# Mutating a minibinder against a universal stress protein

The target is a universal stress protein from Actinomycetota, possibly one domain of it.

Target sequence: MDMARIVVGIDGSDRARRALRWALGEARLRHADLDVVHAVSEPRTFADPVIFPPIPIADLKTEGLKVVDQALAGLDGGHVGIERIAAVGGAARILCDAAIGADLLVVGSRGLGGFRGLLVGSVTQQVVAHAPCPVVVVVPEDRPVDTRD

Starting binder sequence: MKIEELVYEGEEGLEVDLKNKRAKYTGRKFYLVALILMKDEARLMFYNEEEDIYLMLKMPREEFEELIKEVEER

All structures and binding effects here are computed predictions, not measurements.

## Mutant 1: A34T

The starting binder is the current lead. Its A34, in strand 4, lightly brushes target W22 and V136 through V139. Would A34T make a stronger or a weaker candidate?

Result: Much weaker, the prediction suggests, with no reliable binding arrangement. Threonine adds a branch and a hydroxyl group, which may fit poorly among these largely nonpolar neighbours.

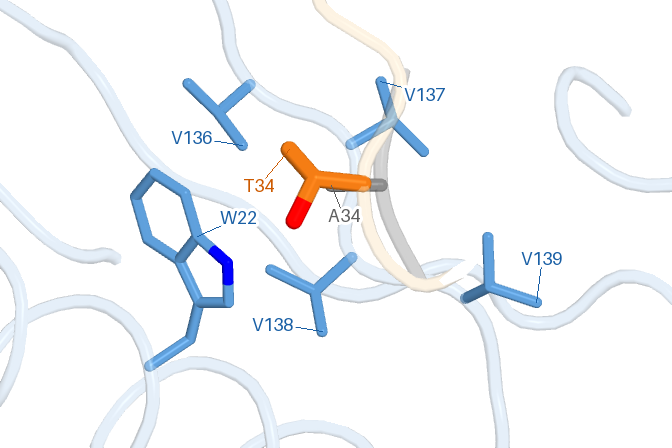
A34T on the lead's pose near target W22 and V136 through V139, with the old side chain gray, the new one orange and target residues blue. Dashes in these pictures mark polar contacts in a single prediction; the discussion ignores those that don't recur across predictions.

## Mutant 2: L37P, E49L, F64Y

Binder L37, in strand 4, rests against target V128 and shares a backbone hydrogen bond with V135. The binder's loop residue E49 forms a salt bridge with target R143, and its helical F64 contacts target F115 and L119. Are these mutations likely to reinforce the interaction?

Result: No, it is predicted to be severely undermined, and no dependable pose emerges. Proline lacks the backbone NH used in strand pairing, making it a plausible culprit, but the mutant also removes a charge partner and adds a hydroxyl near nonpolar residues.

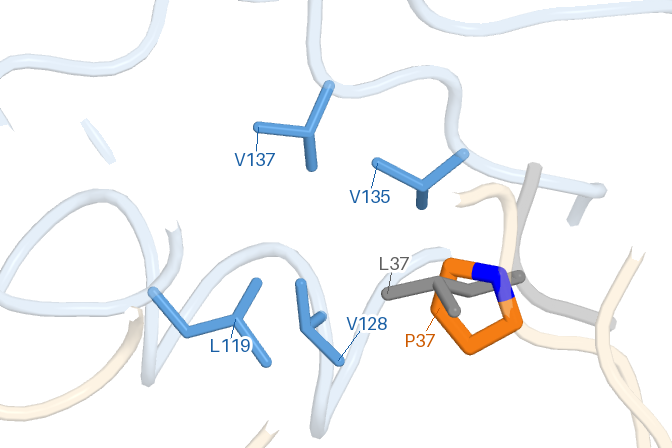
L37P on the lead's pose, with target L119, V128, V135 and V137.

## Mutant 3: L32R, L44Y, E72R

Binder L32 (strand 4) and L44 (strand 5) both lie against target F115, and L32 also meets target V139. The binder's helical E72 touches target R116. What is the expected effect on binding?

Result: It is expected to diminish sharply, leaving the complex uncertain. R32 may bring charge into a hydrophobic patch, Y44 may crowd it, and R72 could repel target R116. These effects cannot be separated.

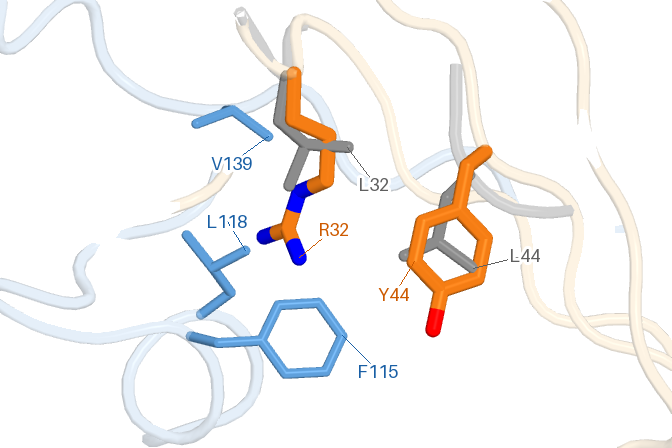
L32R and L44Y on the lead's pose, with target F115, L118 and V139.

## Mutant 4: L37M

This mutation swaps the binder leucine beside target V128 and V135 for an unbranched hydrophobic residue. Is predicted binding better, or not?

Result: It is far worse, with no trustworthy placement of the binder. Flexible methionine may fill the space beside target V128 less snugly, though the contacts do not explain so large a drop.

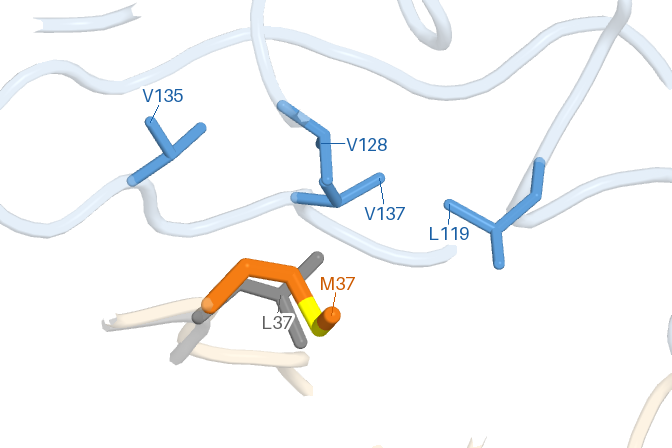
L37M with target L119, V128, V135 and V137.

## Mutant 5: L32K, M45L, F64Y

Binder L32 and F64 share target F115, while binder M45, in strand 5, only grazes target W22. Would this mutant be a stronger or a weaker candidate?

Result: Far weaker, it seems from the prediction, which settles on no convincing complex. Both mutants with a positive charge at binder position 32 fare badly, as do both with F64Y. That hints at a preference for nonpolar groups around target F115, although neither mutation appears alone.

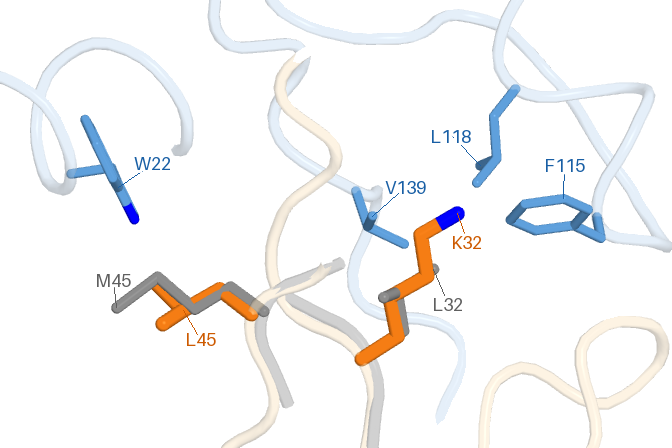
L32K and M45L on the lead's pose, with target W22, F115, L118 and V139.

## Mutant 6: V33Y, E49W, E72Y

Binder V33, in strand 4, pairs its backbone with target V139. Binder E49 and E72 meet target R143 and R116, respectively. Are three aromatic replacements likely to reinforce the interaction?

Result: No, it is predicted to be greatly weakened, with the binder's position unresolved. Losing two acidic groups near arginines may matter, as may the added bulk.

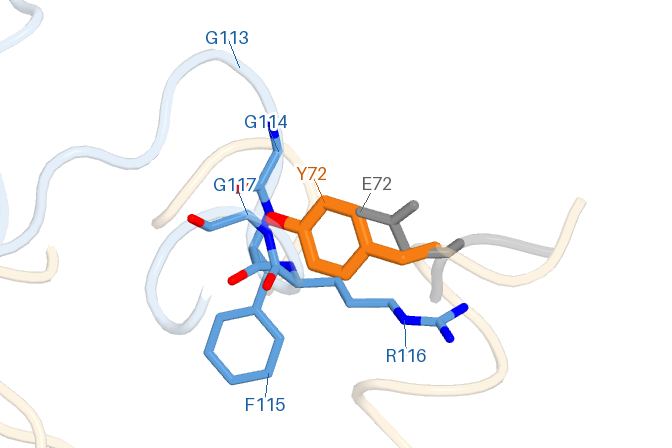
E72Y on the lead's pose, with target G113 through G117.

## Mutant 7: K19E, A34K, L37I

The binder's loop residue K19 skims target G114 and F115. Binder A34 sits near target W22, and binder L37 against target V128. What should these mutations do to binding?

Result: They are expected to diminish it heavily, and no reliable pose remains. A long, charged lysine is a reasonable suspect where even threonine is poorly accommodated, but the other mutations may contribute.

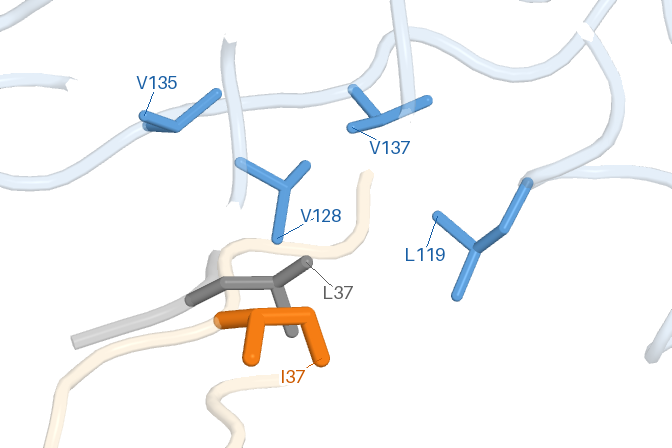
L37I on the lead's pose, with target L119, V128, V135 and V137.

## Mutant 8: K21A, L35M, L37M

Binder K21, in strand 3, touches target F115 and L118, hydrogen-bonds to the G113 backbone and forms a salt bridge with D142. Binder L35, in strand 4, contacts target F115, L118 and L119 and pairs with the V137 backbone. Binder L37 meets target V128 and V135. Is predicted binding better, or not?

Result: It is worse. A21 touches only target G114. M35 trades target F115 for side-chain contact with V137, and both methionines keep their backbone bonds. Binder R61 gains a hydrogen bond to the target V128 backbone, but binder R22 approaches the like-charged target R143. Binder M1 and F64 lose target L29 and L119, respectively.

Thinner coverage of target F115 may explain the decline. M37 still contacts target V128 here, so its effect appears to depend on context.

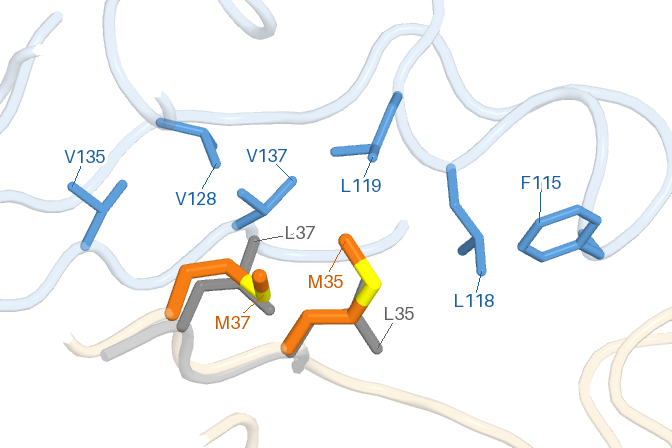
L35M and L37M with target F115, L118, L119, V128, V135 and V137.

## Mutant 9: K19N, R22K, E72S

Binder K19 brushes target G114 and F115, binder R22 in strand 3 brushes target D142 and R143, and binder E72 touches target R116. Would this mutant be a stronger or a weaker candidate?

Result: It is predicted to be much weaker, without a credible pose. Losing the glutamate near target R116 may matter, but these modest contacts do not account for the size of the effect.

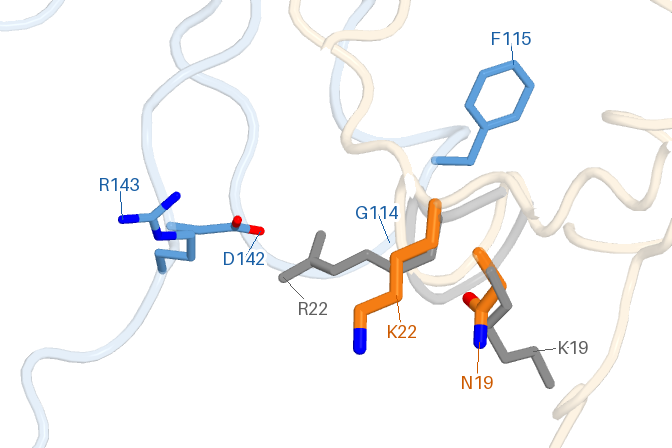
R22K and K19N on the lead's pose, with target G114, F115, D142 and R143.

## Mutant 10: M1L, L35I, I68Y

Binder M1, in the terminal loop, touches target L29. Binder L35 lies against target F115, L118 and L119, and the binder's helical I68 against target R116. Are these mutations likely to reinforce the interaction?

Result: No, it is predicted to be badly undermined, with no dependable complex. Tyrosine, the largest change in size, may crowd the helix contact, though nothing isolates it.

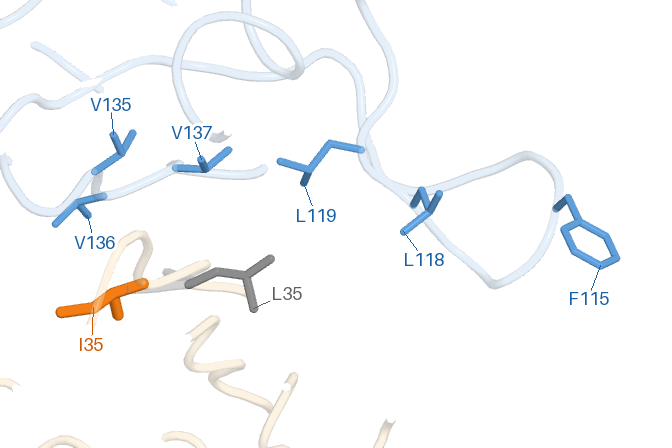
L35I with target F115, L118, L119 and V135 through V137.

## Mutant 11: K19H, A34V, L35Y

Binder K19 and A34 make only glancing contacts, whereas binder L35 both pairs with target V137 and touches F115, L118 and L119. What is the expected effect on binding?

Result: It is expected to diminish, and the binder adopts a different pose. H19 and Y35 have no consistent target contact, and V34 merely grazes target L119. Two enlarged neighbours in strand 4 may be incompatible with the original pairing.

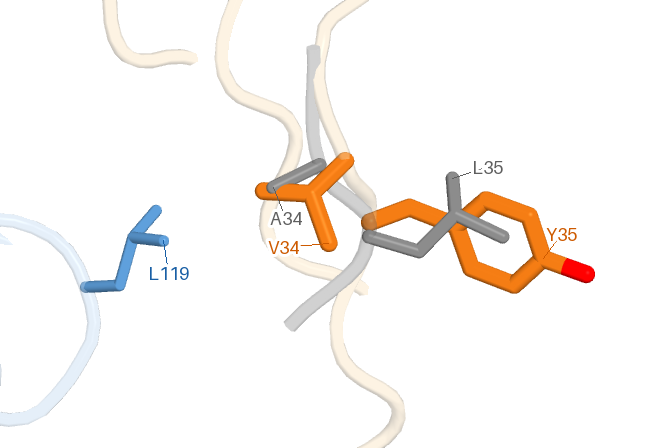
L35Y and A34V near target L119, with the old binder overlaid on the mutant's pose.

## Mutant 12: K21L, L35I, I68V

Binder K21 combines polar bonds to target G113 and D142 with contacts to F115 and L118. Binder L35 shares that hydrophobic patch, and binder I68 touches target R116. Is predicted binding better, or not?

Result: Better, yes, and this becomes the current lead. L21 gives up the polar bonds but keeps target F115 and L118. I35 retains target L118 and the V137 backbone bond, losing F115 and L119, while V68 touches target F115 as well as R116.

Leucine may suit the patch better than lysine, and isoleucine favors strands, but the credit is shared. L35I also occurs in mutant 10, so its companions evidently matter.

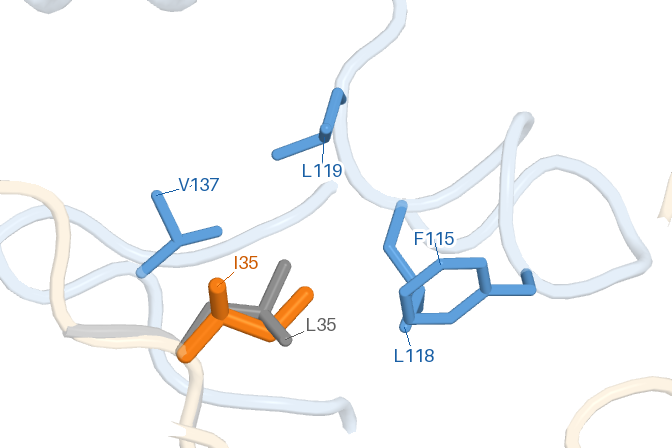
L35I with target F115, L118, L119 and V137.

## Mutant 13: L32I, A34G, E73D

In the current lead, binder L32 contacts target F115 and V139, and binder A34 now rests against target W22. The binder's helical E73 has no lasting target contact. Would this mutant be a stronger or a weaker candidate?

Result: Far weaker, the prediction suggests, with no reliable pose. Glycine removes the methyl group facing target W22 and may loosen the strand, although I32 or D73 could also contribute.

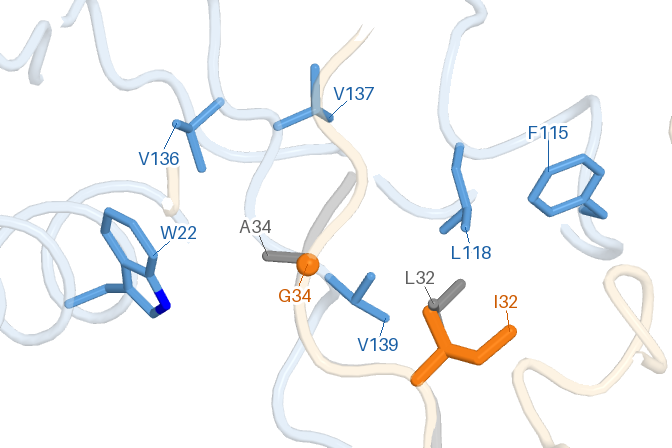
A34G and L32I on the lead's pose, with target W22, F115, L118, V136, V137 and V139.

## Mutant 14: M45E

Binder M45, in strand 5, now lies against target W22. Is glutamate likely to reinforce the interaction?

Result: Yes, it is predicted to be reinforced, and M45E joins the current lead. E45 hydrogen-bonds to target W22. Tryptophan's ring NH is a donor, so a well-placed carboxylate plausibly offers more than methionine's nonpolar contact.

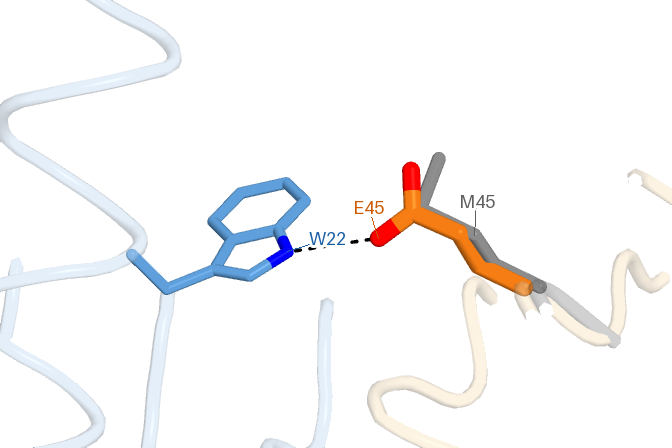
M45E with target W22.

## Mutant 15: L44W

Binder L44, in strand 5, sits against target F115. What is the expected effect of tryptophan here?

Result: It is expected to diminish binding, so leucine stays. W44 still touches target F115, and binder E45 gains packing against target W22, but binder L32 loses F115. The large ring may disturb its neighbours without adding a new partner.

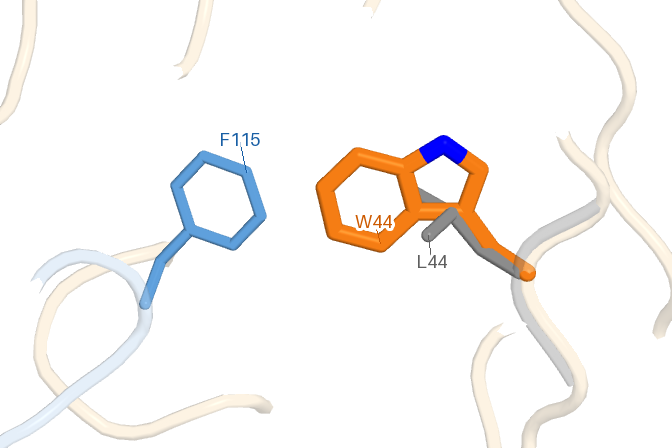
L44W with target F115.

## Mutant 16: N20D, V33I, L37I

The binder's loop residue N20 has no persistent target contact. Binder V33 and L37 pair with the backbones of target V139 and V135, and L37 also touches target V128. Is predicted binding better, or not?

Result: Not better; it is about unchanged, and the current lead stays. D20 remains unengaged, and both isoleucines preserve the earlier contacts. Branched hydrophobic residues appear to suit this strand, which also suggests that L37I is not the main problem in mutant 7.

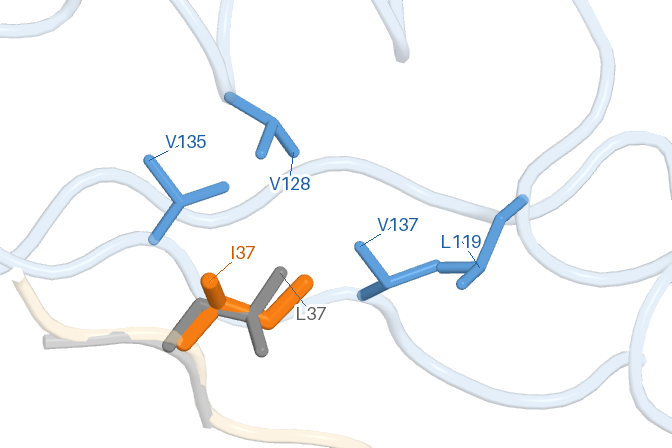
L37I with target L119, V128, V135 and V137.

## Mutant 17: M1P, F30Y, V71A

In the current lead, neither binder M1 nor F30, in strand 4, consistently touches the target. The binder's helical V71 contacts target F115. Would this mutant be a stronger or a weaker candidate?

Result: Stronger, it seems from the prediction, and it becomes the current lead. P1 and Y30 make no stable target contact, A71 only brushes target F115 and R116, and binder L32 loses F115. These contacts do not explain the gain, and no single mutation can be credited.

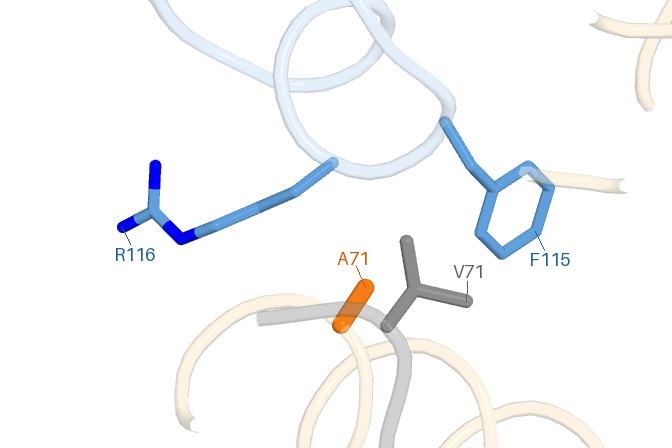
V71A with target F115 and R116.

## What this target wants from a binder

The best design overall carries M1P, K21L, F30Y, L35I, M45E, I68V and V71A. It is predicted to bind far better than the starting binder, with a confidently modelled interface.

Final binder sequence: PKIEELVYEGEEGLEVDLKNLRAKYTGRKYYLVAIILMKDEARLEFYNEEEDIYLMLKMPREEFEELVKEAEER

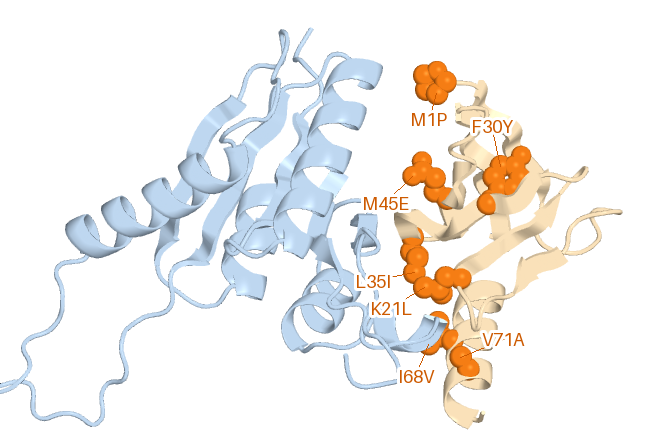
The final complex, with the target pale blue, the binder pale orange and side chains that differ from the start as orange spheres.

The predictions favor a binder strand whose positions 33, 35 and 37 pair with the backbones of target V139, V137 and V135. Valine, isoleucine or leucine serves along this stretch. Alanine is favored at binder position 34, against target W22, while binder L32, I36 and M38 cover target V139, V136 and P134.

They also favor nonpolar side chains around target F115, L118 and L119, supplied by binder L18, L21, I35, L44, F64 and V68. Two binder glutamates add polar contacts: E45 hydrogen-bonds to target W22, and E72 forms a salt bridge with target R116 in the final model.

The clearest binder mutations to avoid, each tested alone, are A34T, L37M and L44W. With less certainty, because they occur only in combinations, the predictions also disfavor positive charge at binder position 32, proline or glycine in the pairing strand, tyrosine at 35, 64 or 68, and loss of the glutamate at 49 or 72.